The target is a high-potential iron-sulfur protein from Burkholderiales, a member of a family of small electron carriers, and the sequence used may be only one domain of it. The binder is a 120-residue nanobody. Models supply all the structures and outcomes described here, and none comes from an experiment.

Target sequence: MPHHPTRRTLLRALPAVCLPAVGLSPLGAQAQSLPLLQEDNPTARQLGYVADALRVDRQRFTQYAPGQTCRNCELYGGEAADSQGGCQLFYGVEVKAAGWCSAWKPKAP

Starting nanobody: QVQLQESGGGLVQPGGSLRLSCAASGLTSNLLLASWYRQAPGKERELVATTYRVNDKTQYADSVKGRFTISRDNAKNTVSLQMNSLKPEDTAVYYCNLMALEELGLEEYWGQGTQVTVSS

In silico complex, binder last:
Amino acid sequence: MPHHPTRRTLLRALPAVCLPAVGLSPLGAQAQSLPLLQEDNPTARQLGYVADALRVDRQRFTQYAPGQTCRNCELYGGEAADSQGGCQLFYGVEVKAAGWCSAWKPKAP
Amino acid sequence: QVQLQESGGGLVQPGGSLRLSCAASGLTSNLLLASWYRQAPGKERELVATTYRVNDKTQYADSVKGRFTISRDNAKNTVSLQMNSLKPEDTAVYYCNLMALEELGLEEYWGQGTQVTVSS
């Protein structure tokens, strides 16, 4: 089937950089998880990032709707079963799949 | 309305240097990442360099590591690419790409491109 993952060639065709490391952990001794984005990181605070969407500051982020998480965000690079994965906004860190931030947007159907 | 203007391209001999600049006008928000892409004739557009706000990390294509440096000046809303030790293979149109969080969500902006030609 066509690999429409190139849909953001201009943007972030580089999910391959994040995905191989995560997907190969059981097979390779050198595969290591990247550090997790910390909620107290200044950029994370500006984005309202939380590692668990149940803790979204809904007074500050009135656009939040229950069910929105990194797992179903267009920018998320993890697989469906992963508990964490890459995000196109960040390099060298991963986000929790159950998390959320104000840059959330739905995956294309 | 945000507009990006690239500058600093031109013709240079192998081994020379150029500094590309990307100035954003109308940008009022948090720049989350900035990148330079390039496209040579007959080739697909490729990522050259990215700088990330979250941890100030930079990422470079293998072909430019050690020769190119991306930098950002938040006070001037400017992103630059210093290109040293230029090679004929670096000949391409270079594009600035910015991602920023606006009131209505994440937005992506592209410049119009600036030509870099490395030739004897």

The site lies mostly on target loops, including N41, E74 and L75, the stretch from Q88 to V93, and S102 to K105. A helix contributes T43, Q46 and L47. Both chains are numbered sequentially, so nanobody positions do not follow an antibody numbering scheme. Each step is made on the working design, the best one up to that point, and is compared with it.

## Step 1: L31I

L31I, in CDR1, is predicted to boost binding. Neither leucine nor isoleucine holds a steady contact with the target, so the contacts do not explain the gain. The pose moves, and branching closer to the backbone may act indirectly on the shape of the loop. I31 enters the working design.

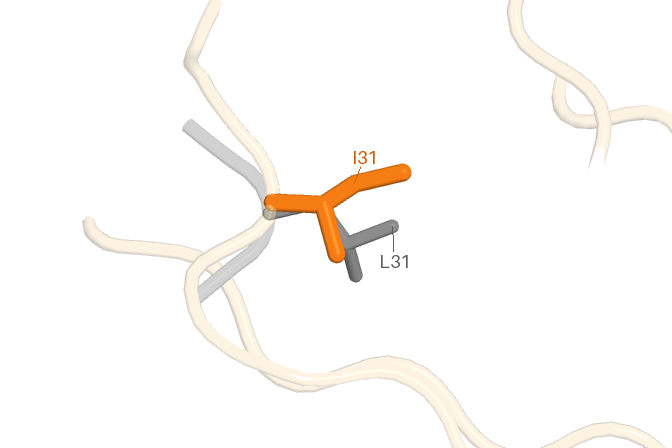
Binder substitution L31I, with no target residue near enough to draw; close-ups show the old side chain in gray, the new one in orange and target residues in blue. The close-ups each come from a single predicted structure, whose polar contacts are dashed; a bond that most other predictions lack is treated as absent in the text.

## Step 2: L32F

The calculation strongly disfavors L32F. Binder L32, in CDR1, rests against L47 on the target helix, whereas the phenylalanine variant cannot be placed on the target with confidence. Both side chains are hydrophobic, which suggests that the larger, flat ring is the wrong shape for this spot. L32 stays.

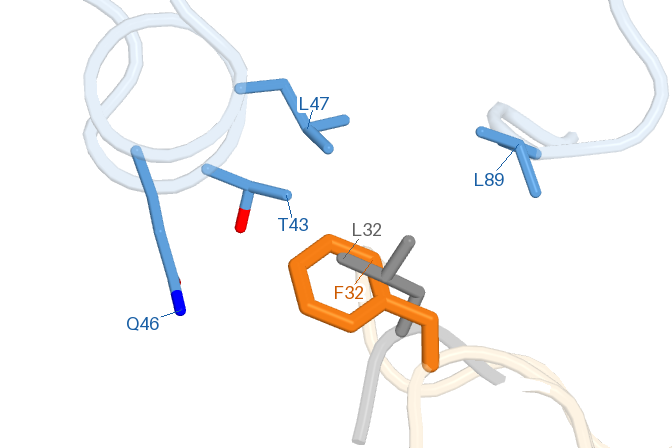
Binder L32F near target T43, Q46, L47 and L89.

## Step 3: L32A and L106A

Together, L32A and L106A are predicted to diminish binding sharply. Before the change, binder L32 meets target L47, and L106 in CDR3 lies against target L89 and A103. Afterward the model finds no reliable pose. Trimming both leucines to methyl groups probably removes too much nonpolar surface, although the loss cannot be divided between them. Neither is kept.

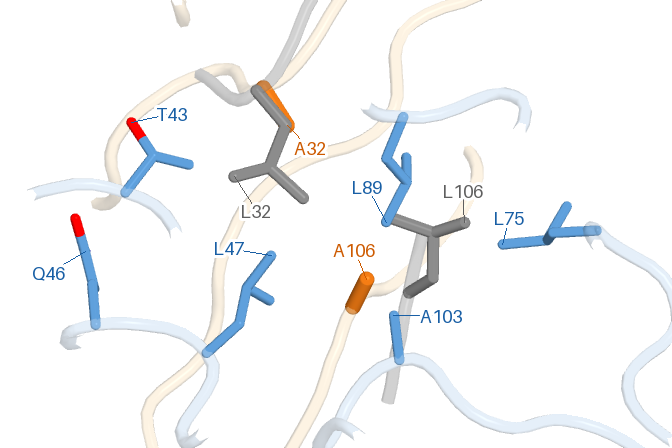
Binder L32A and L106A with target L47, L75, L89 and A103.

## Step 4: K57P and L106D

The pair K57P and L106D is computed to be highly unfavorable. Binder K57, in CDR2, had lain along target Y91, and L106 against L89 and A103, but the variant's placement is uncertain. Proline restricts the backbone and lacks lysine's long chain, while aspartate brings a charge to a nonpolar patch. Either could be responsible, and both are discarded.

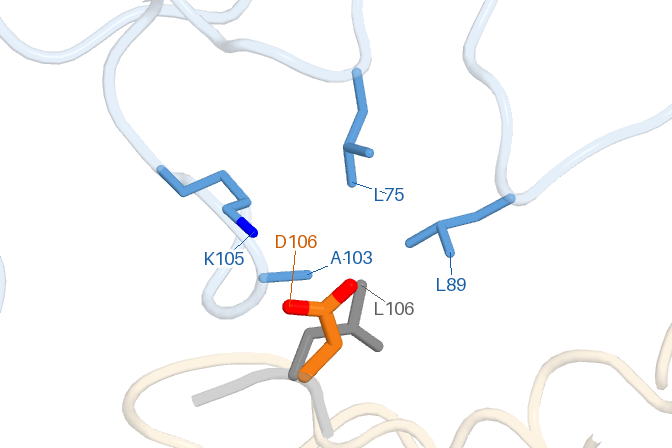
Binder L106D, laid onto the earlier design's pose, near target L75, L89, A103 and K105.

## Step 5: T58S

With T58S, the modelled interface improves. This CDR2 position has no lasting target contact as threonine or as serine. The substitution removes just a methyl group and the pose shifts, but no direct interaction accounts for the result. The working design now carries I31 and S58.

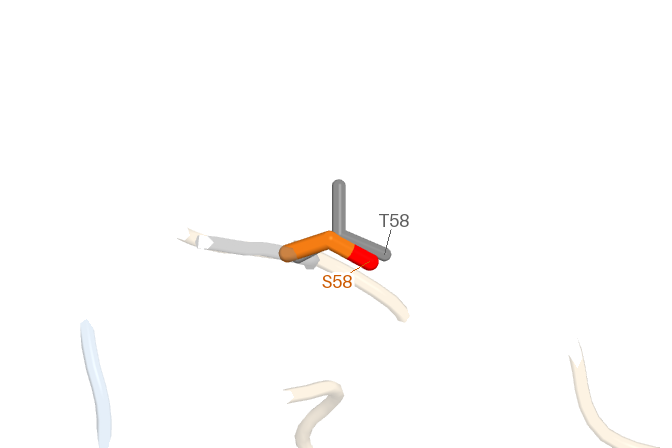
Binder T58S, with no target residue close enough to be drawn.

## Step 6: V54Y

V54Y, in CDR2, is predicted to be roughly neutral. Binder V54 touches target T43 and F90 and makes a backbone hydrogen bond to N41. In a shifted pose, tyrosine still meets all of these and extends to L37 and V93, but the hydrogen bond is absent. The wider coverage may simply offset that loss. The working design keeps V54.

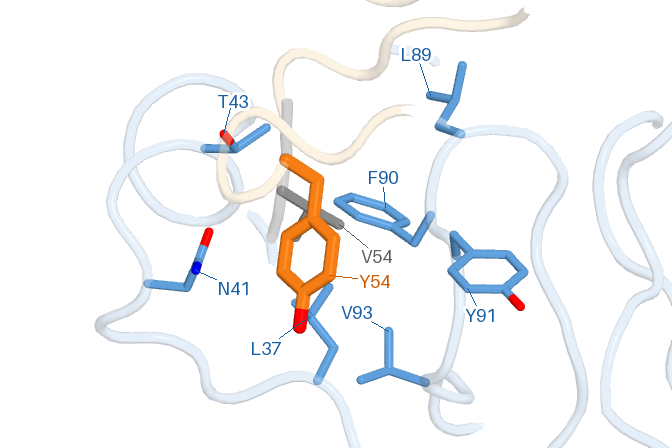
Binder V54Y among target L37, N41, T43, F90 and V93.

## Step 7: L106Y

L106Y is predicted to be deleterious. Leucine contacts target L89 and A103. Tyrosine gives up L89, lies against L75, A103 and K105, and forms a backbone hydrogen bond to K105.

As the pose moves, binder E107 gains a salt bridge with target K105 and binder R53 reaches T43, but binder V54 loses its backbone hydrogen bond to N41. The gains around CDR3 may therefore come at the expense of the fit at CDR2. L106 remains in the working design.

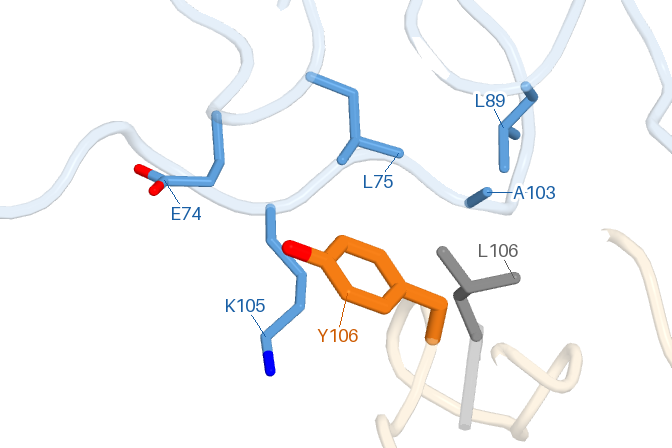
Binder L106Y beside target E74, L75, L89, A103 and K105.

## Step 8: N55D

The modelled interface deteriorates with N55D. Binder N55, in CDR2, hydrogen bonds to the backbone of target Y91, while aspartate only grazes N41. The pose shifts, binder V54 loses its bond to N41, and binder Q59 gains one to Y91.

Asparagine can donate a hydrogen bond and charged aspartate cannot, which may matter in this setting, where the side chain engages the Y91 backbone. The substitution is not adopted.

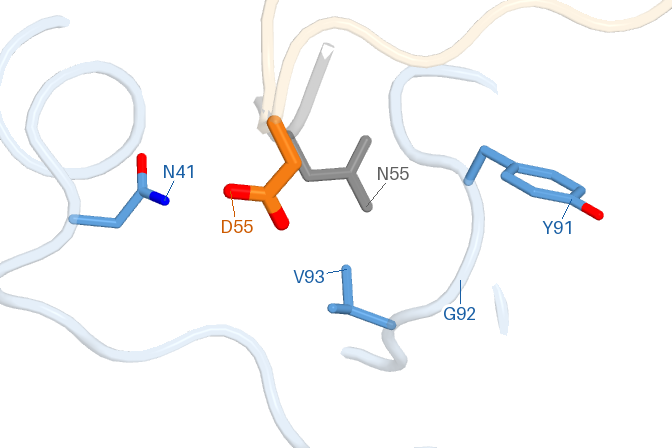
Binder N55D near target N41, Y91, G92 and V93.

## Step 9: L101T and L106M

Combining L101T and L106M in CDR3 is strongly disfavored by the calculation. Binder L101 spans target L47 and S102, and threonine retains only L47. At 106, methionine keeps L89 but exchanges A103 for L75. In the altered pose both positions thus lose touch with the target's S102–A103 segment, a plausible cause that cannot be pinned on either substitution. Both leucines stay.

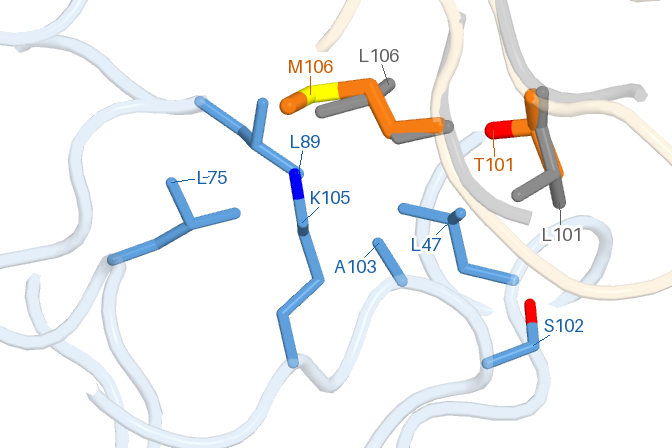
Binder L101T and L106M, with the old binder laid onto the new pose, near target L47, L75, L89, S102 and A103.

## Step 10: V54Y and L106Y

Made together, V54Y and L106Y are predicted to be beneficial. Binder Y54 preserves valine's contacts with target T43 and F90 and its backbone hydrogen bond to N41. It also reaches V93 and hydrogen bonds to the backbone of Y91. Binder Y106 leaves L89 for E74, L75, A103 and K105, making a backbone-to-backbone hydrogen bond with A103 and a backbone hydrogen bond to K105.

The pose shifts as well. Binder R53 bonds to target Q46, and binder framework residues S35 and L47 meet target R7 and L10, respectively. Binder N55 and K57 lose their hold on Y91.

On this same background, one tyrosine alone was neutral and the other unfavorable, so the computed gain needs both. Each single variant lacked the backbone bond to N41, and the pair may allow a pose that suits both loops at once. Both join the working design.

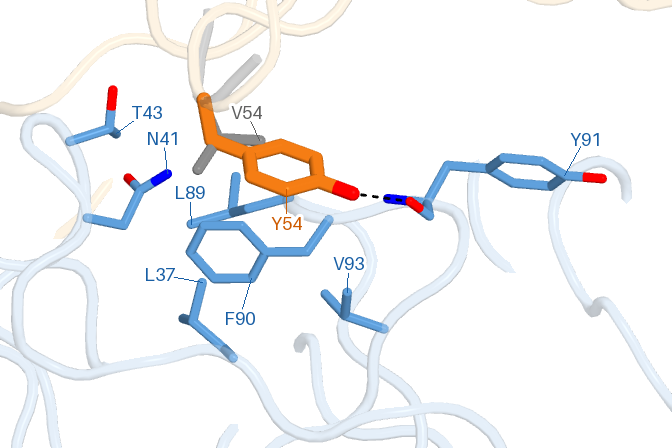
Binder V54Y, with the old binder laid onto the new pose, among target N41, T43, F90, Y91 and V93.

## Step 11: Y54R

A large drop in binding is predicted for Y54R. Tyrosine had covered target T43, F90 and V93, with hydrogen bonds to N41 and the Y91 backbone. With arginine, the model no longer settles on a trustworthy pose. Since both valine and tyrosine can be accommodated, this largely nonpolar patch probably has no good place for a long, charged side chain. Y54 is retained.

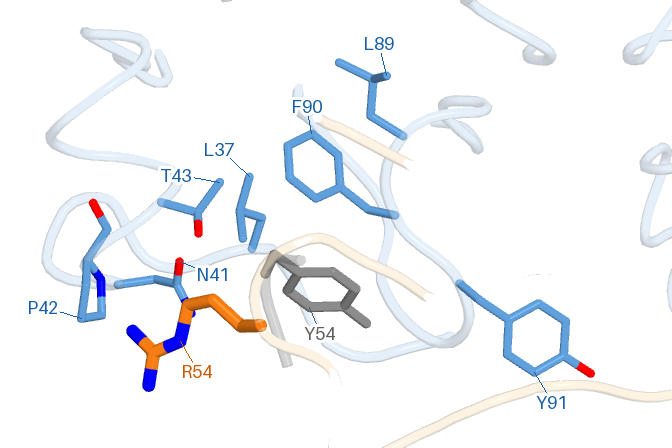
Binder Y54R, laid onto the earlier design's pose, near target L37, N41, T43, F90 and Y91.

## Step 12: R53A and Y54V

With R53A and Y54V, the modelled interface deteriorates markedly. Binder R53, in CDR2, had hydrogen bonded to target Q46, and alanine makes only a backbone bond to T43. Valine at 54 holds N41, T43 and F90 but gives up V93 and the Y91 backbone. Binder N55 and K57 return to Y91, while binder Y106 loses its close fit against A103.

Step 7 already showed V54 with Y106 to be an unfavorable pairing, so the decline cannot be laid on the arginine's removal alone. Neither substitution is carried forward.

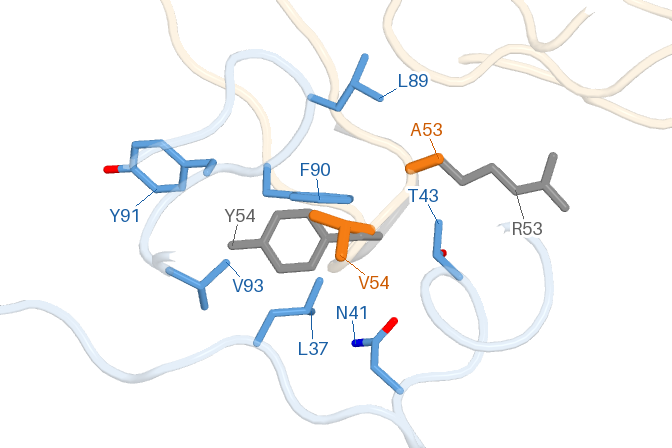
Binder R53A and Y54V near target N41, T43, F90, Y91 and V93.

## Step 13: L33R, N55D, S58T and L104G

The set L33R, N55D, S58T and L104G is computed to be favorable. In CDR1, L33 had leaned on target L89, and arginine only brushes Q88. Binder N55 had been in faint contact with Y91, and aspartate now hydrogen bonds to N41. The restored T58 just reaches Y91. In CDR3, L104 had skimmed Q63, W104 and K105, and glycine skims only W104 and K105.

In the new pose binder K57 regains Y91, and Y54 rests against N41 instead of bonding to it through the backbone. The framework contacts with target R7 and L10 disappear.

Unlike in step 8, N55 has no bond to Y91 left to lose, and aspartate finds a partner, which may be why it is acceptable here. No single substitution can be credited, however. All four pass into the working design.

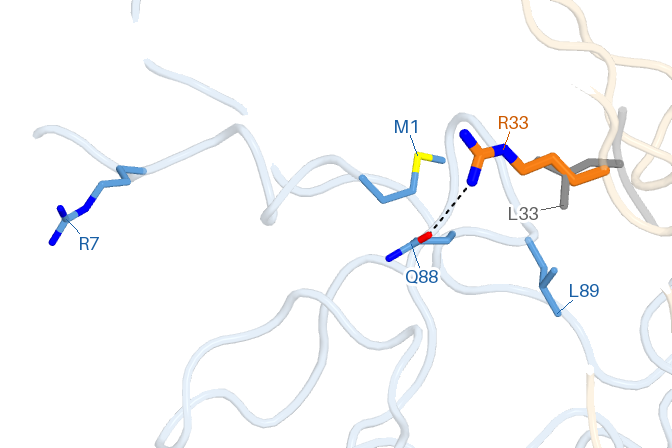
Binder L33R with target M1, R7, Q88 and L89.

## Step 14: N30Y and Q59M

N30Y with Q59M leaves predicted binding essentially unchanged. In CDR1, tyrosine turns a glancing contact with target Q46 into a fuller one. At binder position 59, methionine lies against target Y91 as glutamine did. These positions seem tolerant, though opposing effects could be cancelling. The working design keeps N30 and Q59.

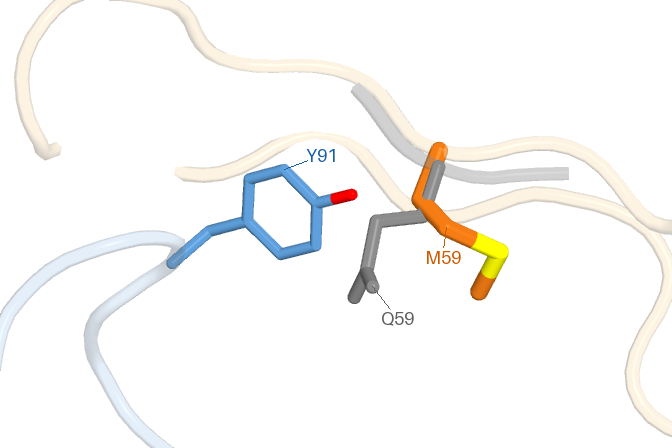
Binder Q59M beside target Y91.

## Step 15: L32V

L32V is predicted to diminish binding. Binder L32 now bridges target L47 and L89, and the shorter valine reaches only L89. Taken with the phenylalanine result in step 2, this suggests a space that suits leucine's particular length and shape. L32 is kept.

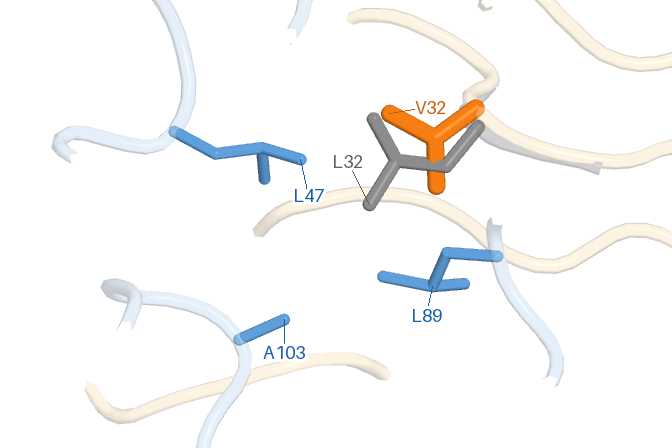
Binder L32V with target L47, L89 and A103.

## Step 16: R33Y

R33Y is predicted to be severely deleterious. Binder R33 makes only slight contact with target Q88, yet the tyrosine variant has no dependable pose. The loss of so small a contact hardly explains this. Leucine and arginine both fit at this position, so a broad, rigid ring may crowd the target or disturb CDR1. R33 stays.

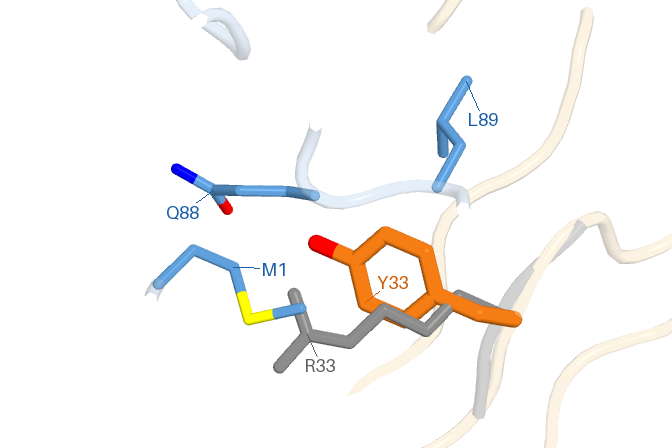
Binder R33Y, laid onto the earlier design's pose, near target M1, Q88 and L89.

## The final design

The best design overall is the one from step 13. It carries L31I, L33R, V54Y, N55D, L104G and L106Y, with position 58 back at its original threonine. The calculation favors it by a wide margin over the starting nanobody, and its interface is modelled with confidence.

Final nanobody: QVQLQESGGGLVQPGGSLRLSCAASGLTSNILRASWYRQAPGKERELVATTYRYDDKTQYADSVKGRFTISRDNAKNTVSLQMNSLKPEDTAVYYCNLMALEEGGYEEYWGQGTQVTVSS

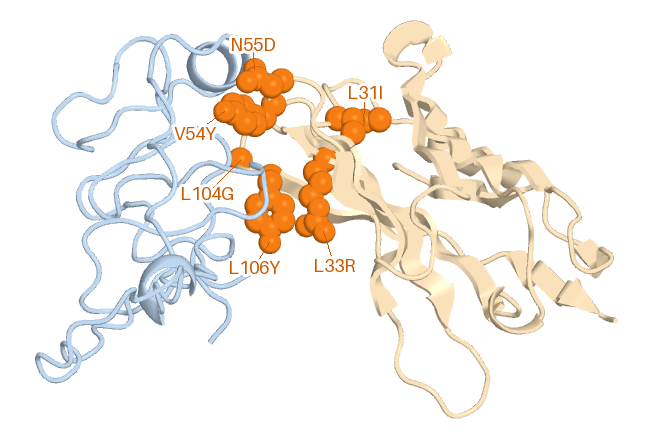
The whole final complex, with the target in pale blue, the binder in pale orange and the side chains that differ from the start as orange spheres.

## What this target wants

The predictions favor a nonpolar center over target L47, L75 and L89. Binder L32 bridges L47 and L89, and leucine does better there than either valine or phenylalanine. M99 covers L75 and L89, and L101 spans L47, S102 and A103. Binder Y52 lies across target L89, F90 and Y91, with K57 and Q59 also against Y91. Positions 52 and 99 were never varied, so their roles rest on the modelled structure alone.

On either side of this center, the calculation favors tyrosines at 54 and 106, introduced as a pair. Y54 covers target L37, N41, F90 and V93. Y106 lies against E74, L75, A103 and K105 and is supported by backbone hydrogen bonds. Polar side chains in the final model have specific partners, with binder D55 bonding to target N41 and binder E107 forming a salt bridge with K105.

The predictions argue against arginine at 54, the aromatic rings tried at 32 and 33, and Y106 without Y54. They also disfavor aspartate at 55 while asparagine there still bonds to the Y91 backbone. Alanine, aspartate and methionine at 106 fared poorly, but only in combination with other substitutions. Added contacts do not by themselves make a design better in these models, and each substitution has to be judged with the rest of the interface in place.